# Fitting a minibinder to a Bradyrhizobium SRPBCC protein

The binder covers a mixed surface on an SRPBCC family protein from Bradyrhizobium: nonpolar side chains from several strands, loops carrying aromatic and charged residues, and one face of a helix. Every structure and binding effect described here comes from computation rather than measurement.

Target sequence: MADQSIVHDTFVIERTYPKVAAKVFAAFSETSRKRRWFAESPDHDVEHYSMDFEVGGQESALYRFKKGTPFASIALAYDGRFLDIVADHRIVTASTMTLGDRRISASLVTAELRPKNSRTLLVLTHQAVFFEGADGPKLREAGWRALLDRLEPVV

Starting binder, a helical protein of 86 residues: DDEEDFEEMAREMIRMIGLFLEIARRQGDDEDLEESIEYLEEFKEFLEEALEVDDEEAKKIVMNPGPHGLPVKQYEGFQELKRRRQ

A model of the two together, with the target as the first chain:
């Protein structure tokens, strides 16, 4: 009998933003903007964030939960690598998430921008494996929906 | 369908808190870690109870995640609810 210690899942999120594709793309391609919606949150401190926005470039982040919470002793690490970039149109990233010393997931995320006159449809496809003790597909999708809400004011 | 999403999300949170507890327990026995472990265990018990008892306020808390699926926002909701019920 196969051990079901890991979970595979794919989800798709669609969002329309009130800016042209180049403006939405800039929120992914400019490090200062990407940091604001992808890394920064009132729920944690960002101990490290860097991004080399080119094919083969690395995106990395280290989050520390706020003091005074029971989570504060443990860090969450994101390590991403850009696999494909088509200006104003598509970004493909492979990444891992690590909680403390435990890798919890590996993901492939495709962000595709489809222009709609003065607006842009973002189609985000997230494909992942979740390891033992991971959040899982439902929490991850809800977390990405929250991130994409934070993207709105940055575009 | 909303009930199915709540249940799976709560189970995922329980698993993730379990991992937090495992990692925290390995870091030693200092006073701050022990307090954190107690709070995490209390939060986990809240979620386990929410899966057993129809509690609409607990469901709203679970279905309000923060970025990256991190449980800090839900933890804050749990603490607020606990204060109101005391």
């Amino acid at each position: 009998m196969a051990d079901q210690s890991i979970v595979h899942d794919t989800f798709v999120i669609e969002r329309t933003y009130p800016k042209v594709a180049a403006k939405v793309f800039a929120a992914f391609s400019e490090t200062s903007r990407k940091r604001r919606w992808f890394a920064e949150s009132p729920d944690h401190d960002v101990e490290h964030y860097s991004m080399d926005f080119e094919v083969g470039g690395q995106e990395s982040a280290l989050y520390r939960f706020k003091k005074g919470t029971p989570f504060a002793s443990i860090a969450l690490a994101y390590d991403g690598r850009f696999l494909d970039i088509v200006a104003d149109h598509r970004i493909v990233t492979a990444s891992t998430m690590t909680l403390g010393d435990r890798r919890i997931s590996a993901s492939l995320v495709t962000a595709e921008l489809r222009p709609k006159n003065s607006r842009t449809l973002l189609v985000l496809t997230h494909q992942a494996v979740f390891f033992e003790g991971a959040d899982g597909p439902k929490l991850r999708e809800a977390g990405w929906r929250a991130l994409l809400d934070r993207l709105e004011p940055v575009v | 369908d909303d009930e199915e999403d709540f249940e799976e999300m709560a189970r995922e949170m329980i698993r993730m808190i379990g991992l937090f507890l495992e990692i925290a327990r390995r870091q030693g026995d200092d006073e701050d870690l022990e307090e954190s472990i107690e709070y995490l265990e209390e939060f986990k018990e809240f979620l386990e109870e929410a899966l057993e008892v129809d509690d609409e306020e607990a469901k709203k808390i679970v279905m309000n995640p923060g970025p990256h699926g991190l449980p800090v926002k839900q933890y804050e909701g749990f603490q607020e609810l606990k204060r109101r019920r005391q």

Each variant mutates the incumbent, the best design so far, and is compared with it. Residues belong to the binder unless marked as the target's.

## Helix 1 and the surrounding contacts

Problem 1. Met16, in helix 1, packs against target Asp135. What follows from mutating methionine 16 to aspartate?

Solution. Predicted affinity falls sharply. Asp16 still touches target Asp135, so repulsion between carboxylates is a likely cause, which a new salt bridge from Glu8 to target Lys138 does not offset.

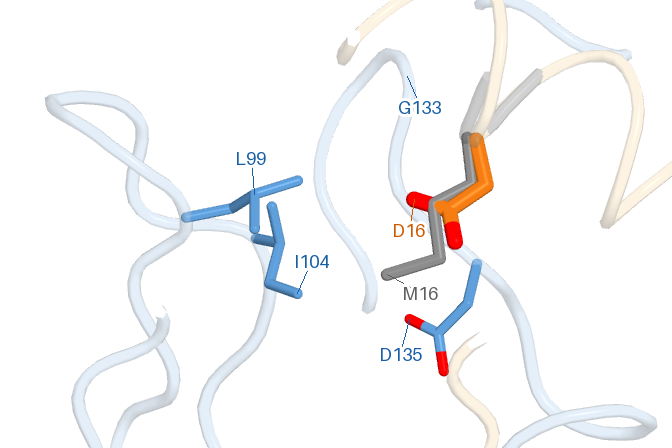
Methionine 16 to aspartate near target Leu99 and Asp135, with the old side chain gray, the new one orange and target residues blue. In every panel, a dashed line is a polar contact in that particular model; the discussion ignores those that don't recur across predictions.

Problem 2. Ile23 lies against target Ile74, Leu99 and Arg102; Leu40 meets target Pro70 and Phe71; Gln74 grazes target Leu139. How do isoleucine 23 to tyrosine, leucine 40 to methionine and glutamine 74 to glutamate fare together?

Solution. The variant underperforms in silico. Tyr23 trades target Leu99 and Arg102 for Gly100 and Asp101, Met40 keeps its partners, and Glu74 has none. Phe20 also loses target Leu99, so the ring may fit this patch poorly, though no mutation is isolated.

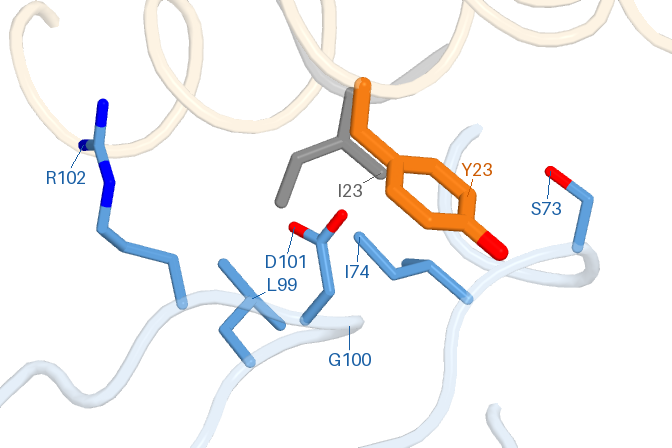
Isoleucine 23 to tyrosine beside target Ile74, Leu99, Gly100 and Asp101.

Problem 3. Glu12 hydrogen-bonds to the backbone of target Lys138 and Leu139, and Ser36 touches target Pro70. His68 bonds to the backbone of target Phe38 and packs against target Tyr63 and Leu147. What comes of glutamate 12 to glutamine, serine 36 to alanine and histidine 68 to phenylalanine?

Solution. The combination is predicted to be deleterious. Ala36 keeps its contact, while Phe68 settles against target His44, Tyr63 and Met97. Both Gln12 and Phe68 lack the earlier backbone bonds, and either loss could matter.

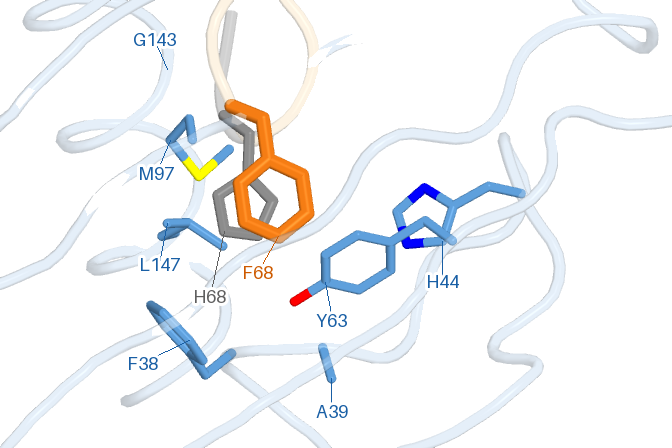
Histidine 68 to phenylalanine among target Phe38, His44, Tyr63 and Met97.

Problem 4. Glu22 forms a salt bridge with target Arg102, Phe43 in helix 2 meets target Phe71, and Gln74 skims target Leu139. What do glutamate 22 to tyrosine, phenylalanine 43 to alanine and glutamine 74 to histidine do?

Solution. They give a much poorer predicted binder. Tyr22 only brushes the arginine, and Ala43 and His74 make no lasting contact. Losing a charge pair and an aromatic contact together probably explains it.

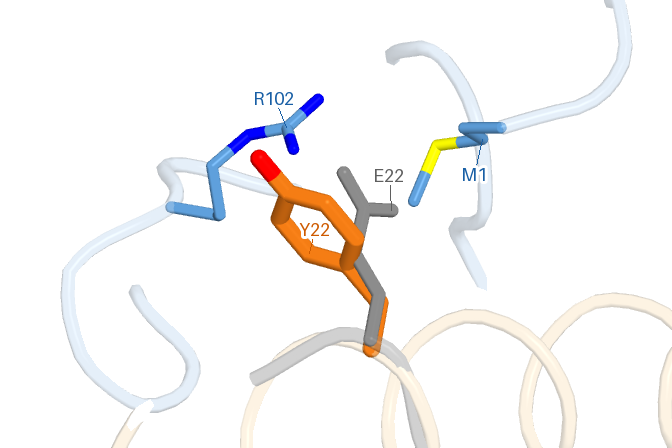
Glutamate 22 to tyrosine next to target Arg102.

Problem 5. Phe20 nestles among target Phe65, Phe71, Ile74 and Leu99; Pro65 touches target Ala142; Pro71 meets target Phe71. What happens with phenylalanine 20 to tryptophan, proline 65 to tryptophan and proline 71 to leucine?

Solution. Predicted affinity falls. All three keep their partners, although Leu70 loses target Leu76. The contacts explain little; crowding or the loss of two backbone-stiffening prolines may contribute.

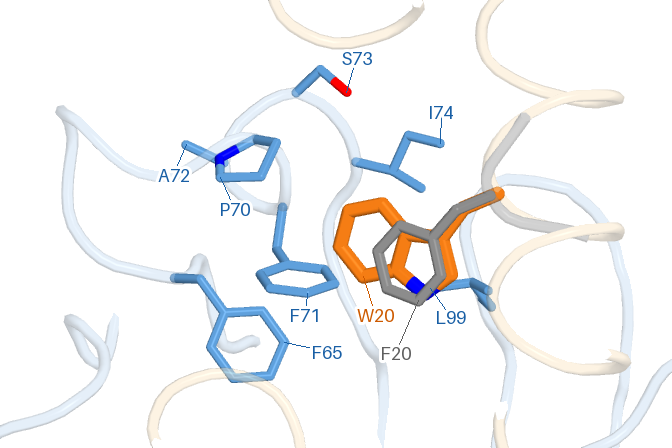
Phenylalanine 20 to tryptophan amid target Phe65, Phe71, Ile74 and Leu99.

Problem 6. Met9 rests on target Lys138 and Leu139, Ile23 on target Ile74, Leu99 and Arg102, and Glu76 sits near the like-charged target Asp43. How do methionine 9 to histidine, isoleucine 23 to valine and glutamate 76 to aspartate compare?

Solution. This set is predicted to be very harmful. His9 loses target Leu139, and Val23 reaches only target Ile74. Thinner nonpolar packing plausibly outweighs any relief from Asp76 leaving the target's aspartate.

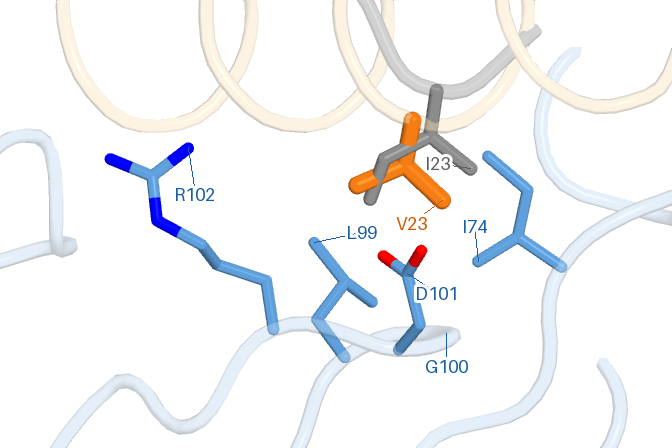
Isoleucine 23 to valine near target Ile74, Leu99 and Arg102.

Problem 7. Met9 contacts target Lys138 and Leu139, Ile17 has no steady partner, and Gly66 grazes target Gly143 and Ala146. What results from methionine 9 to isoleucine, isoleucine 17 to valine and glycine 66 to proline?

Solution. The result is a poorer predicted binder. Ile9 keeps both partners, Val17 has none, and Pro66 still skims target Gly143. Such modest contact changes leave the cause unclear, though proline may strain the loop.

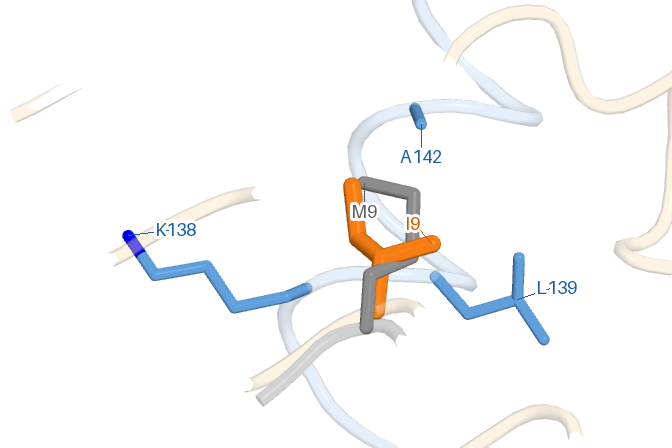
Methionine 9 to isoleucine beside target Lys138, Leu139 and Ala142.

## The start of the target helix

Problem 8. Glu12 spans target Asp135 through Leu139, Leu70 touches target Phe65 and Leu76, and Val72 meets target Asp43, Phe65 and Phe71. What is the effect of glutamate 12 to methionine, leucine 70 to isoleucine and valine 72 to lysine?

Solution. The variant underperforms badly in silico. Ile70 keeps its partners and Lys72 gains a salt bridge with target Asp43, but Met12 makes no backbone bonds and His68 loses packing against target Phe38. Those losses may dominate.

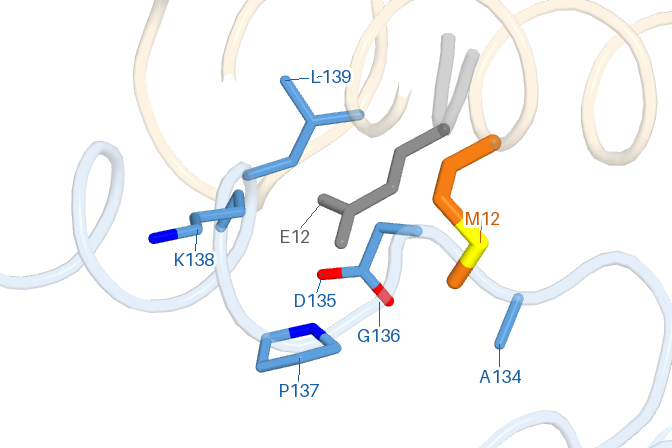
Glutamate 12 to methionine along target Asp135 through Leu139.

Problem 9. Glu12 bonds to the backbone where the target helix begins. What does glutamate 12 to arginine do alone?

Solution. It is predicted to be deleterious. Arg12 touches only target Asp135 and Gly136. A helix's first turn exposes backbone NH groups and partial positive charge, which probably suit a carboxylate better than a cation.

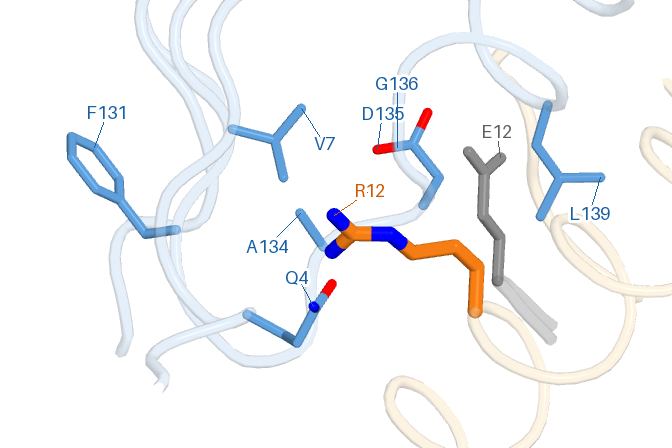
Glutamate 12 to arginine near target Asp135, Gly136 and Leu139.

Problem 10. Glu12 also packs along target Asp135 through Leu139. How does glutamate 12 to isoleucine fare?

Solution. Predicted affinity drops. Ile12 retains only target Asp135, while Met13 loses target Leu139 and His68 loses target Tyr63. Nonpolar bulk apparently cannot replace the helix-capping bonds.

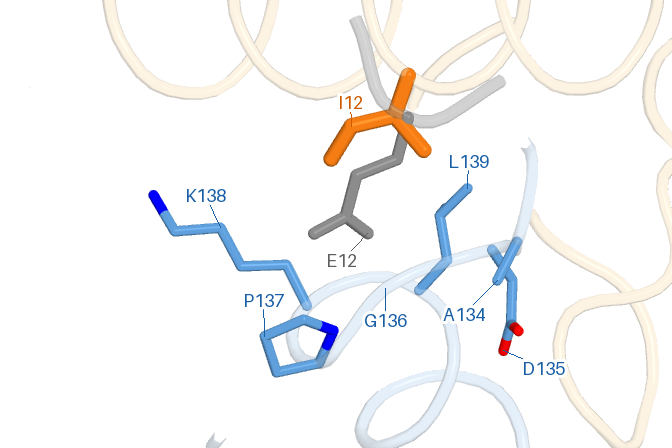
Glutamate 12 to isoleucine beside target Asp135, Lys138 and Leu139.

## Around the target's phenylalanines

Problem 11. Leu70, in the loop before helix 4, packs against target Phe65 and Leu76. What follows from leucine 70 to glycine?

Solution. The mutation is predicted to be beneficial, and this variant becomes the incumbent. Gly70 makes no steady contact, but Ile17 now reaches target Phe71, and Val72 touches target Lys66. Glu76 exchanges its unfavorable neighbor, target Asp43, for a salt bridge with that lysine. Extra room or backbone freedom may let the binder settle differently.

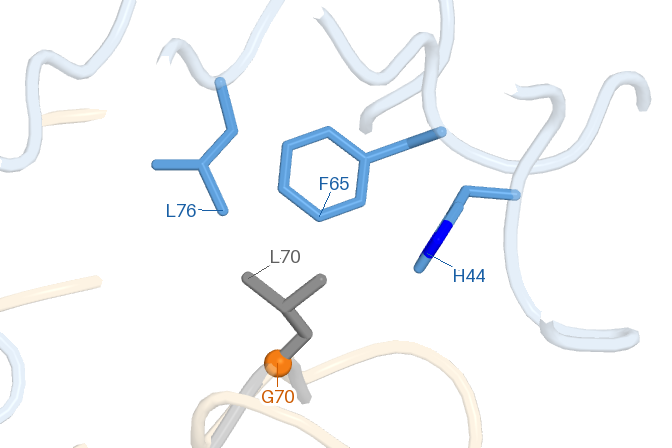
Leucine 70 to glycine near target His44, Phe65 and Leu76.

Problem 12. Glu12 caps the target helix, Arg26 pairs with target Asp101 near target Arg102, and Tyr75 covers target Thr69, Pro70 and Phe71. What comes of glutamate 12 to alanine, arginine 26 to alanine and tyrosine 75 to leucine?

Solution. Predicted affinity plunges. The alanines give up the cap and the salt bridge, Leu75 misses target Thr69, and Ile17 and Phe43 both lose target Phe71. The damage is probably shared.

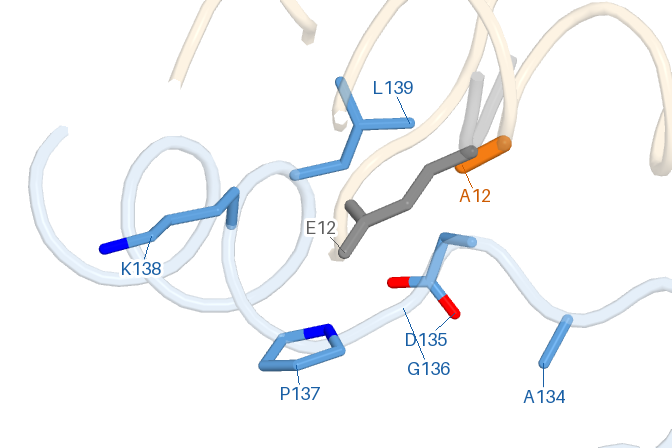
Glutamate 12 to alanine by target Ala134, Asp135 and Leu139.

Problem 13. Phe43 packs against target Phe71 alone. What does phenylalanine 43 to valine do?

Solution. It is predicted to be strongly deleterious. Val43, like Ala43 earlier, makes no steady contact. Ile17 also loses target Phe71, and Val72 and Glu76 lose target Lys66, suggesting that the ring supports a whole cluster.

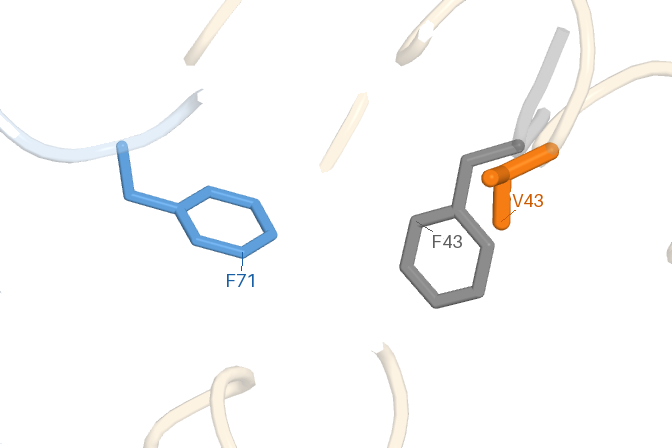
Phenylalanine 43 to valine opposite target Phe71.

## Across the binding face

Problem 14. Glu12 bonds to the target helix, Met16 touches target Asp135, and Pro65 meets target Leu139 and Ala142. How do glutamate 12 to tyrosine, methionine 16 to lysine and proline 65 to leucine fare?

Solution. The variant is a far poorer predicted binder. Its placement is too uncertain to assign contacts, though losing the Glu12 cap is one plausible contributor.

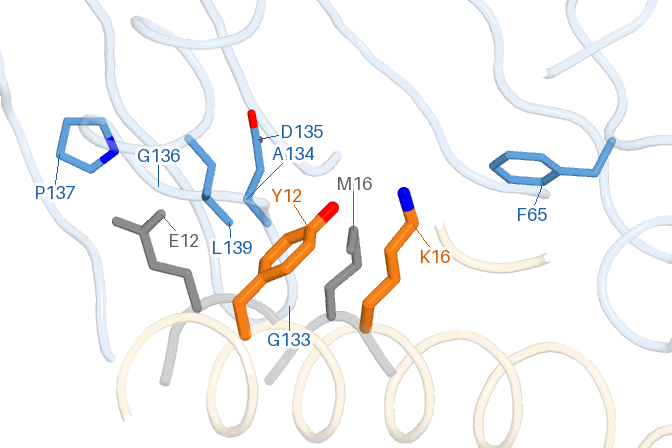
Glutamate 12 to tyrosine and methionine 16 to lysine, with target Asp135, Pro137 and Leu139.

Problem 15. Ile17 now leans on target Phe71. What happens with isoleucine 17 to tyrosine?

Solution. The mutation is predicted to be harmful. Tyr17 keeps that contact, but Phe20 loses target Phe65, Ile23 loses target Ile74, and Phe43 loses target Phe71. The larger ring seems to displace its neighbors.

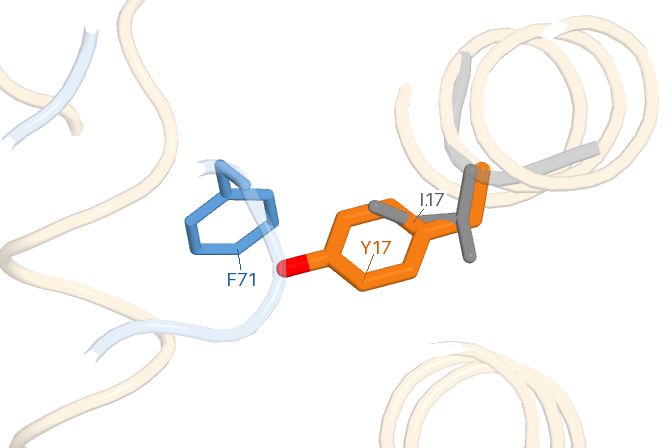
Isoleucine 17 to tyrosine against target Phe71.

Problem 16. Glu8 touches target Lys138, Glu12 caps the target helix, and His68 hydrogen-bonds to target Phe38 and Tyr63. What results from glutamate 8 to glutamine, glutamate 12 to lysine and histidine 68 to glutamine?

Solution. The variant heavily underperforms in silico. Gln8 only brushes the lysine, Lys12 bonds instead to the backbone of target Asp135, and Gln68 bonds to target Ser41. Met9, Met13 and Met16 each lose a contact, so the new bonds likely accompany a looser fit.

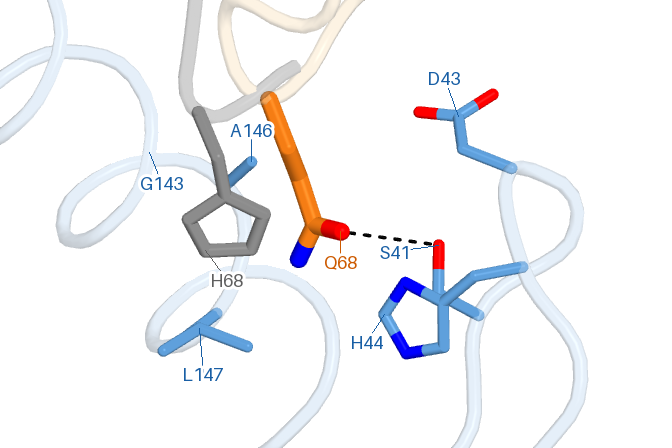
Histidine 68 to glutamine near target Ser41, Gly143 and Leu147, with the old binder laid onto the new pose.

Problem 17. Ile23 meets target Ile74, Leu99 and Arg102; Ser36 touches target Pro70; Tyr75 covers target Thr69, Pro70 and Phe71. What comes of isoleucine 23 to leucine, serine 36 to alanine and tyrosine 75 to tryptophan?

Solution. Predicted affinity rises, and all three pass into the new incumbent. Leu23 keeps target Ile74 and Leu99 but leaves the arginine, while Ala36 and Trp75 retain their partners. Leucine and alanine favor helices, and tryptophan offers a broader ring, but none can be credited separately; Ala36 also appears in an earlier variant that underperforms.

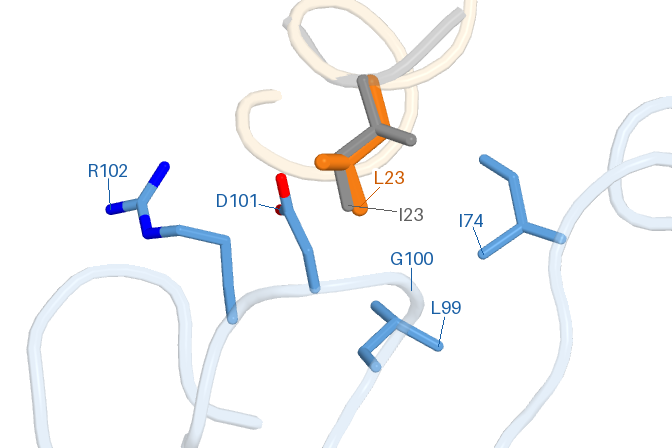
Isoleucine 23 to leucine beside target Ile74, Leu99 and Arg102.

Problem 18. Gly70 has no steady target partner. What does glycine 70 to lysine do?

Solution. Predicted affinity falls steeply, and no reliable binding arrangement emerges. Since glycine also outperforms leucine in silico, this loop may need flexibility or space.

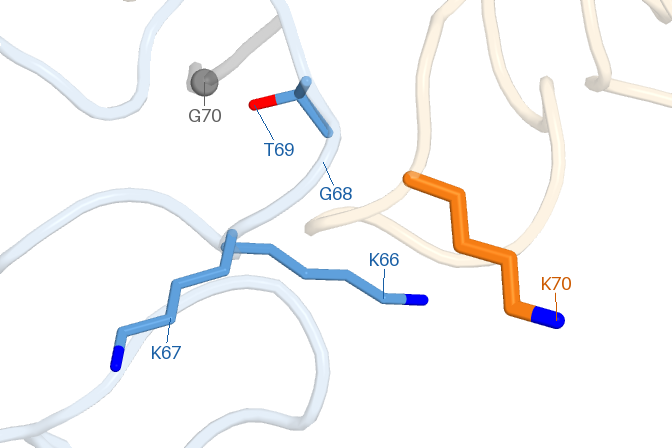
Glycine 70 to lysine near target Lys66, Lys67 and Thr69, with the variant laid onto the earlier design's pose.

## What the target asks of a binder

The best design is the variant from Problem 17, carrying Leu23, Ala36, Gly70 and Trp75. It is a far better predicted binder than the starting design, with a confidently modelled interface.

Final sequence: DDEEDFEEMAREMIRMIGLFLELARRQGDDEDLEEAIEYLEEFKEFLEEALEVDDEEAKKIVMNPGPHGGPVKQWEGFQELKRRRQ

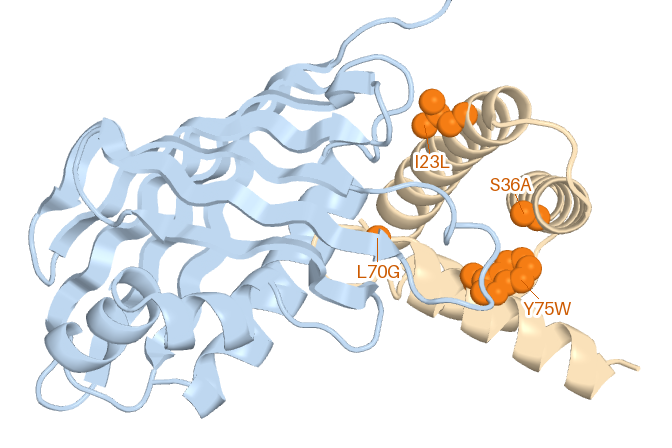
The final complex, with the target pale blue, the binder pale orange and side chains that differ from the start as orange spheres.

The predictions favor glutamate at position 12 to cap the target helix, flanked by methionines at 9, 13 and 16 against target Leu139. Around target Pro70 and Phe71, they favor a nonpolar cluster: phenylalanine at 43, isoleucine at 17 and, less certainly, phenylalanine at 20 and a large aromatic at 75. Glycine suits position 70, apparently helping Glu76 pair with target Lys66.

Variants with several mutations give weaker support for leucine at 23 against target Ile74 and Leu99, histidine at 68 for bonds to target Phe38 and Tyr63, and salt bridges from Glu22 and Arg26 to target Arg102 and Asp101, respectively.

The predictions argue against replacing Glu12, placing aspartate at 16, putting a bulky ring at 17, shrinking Phe43 or restoring a large side chain at 70.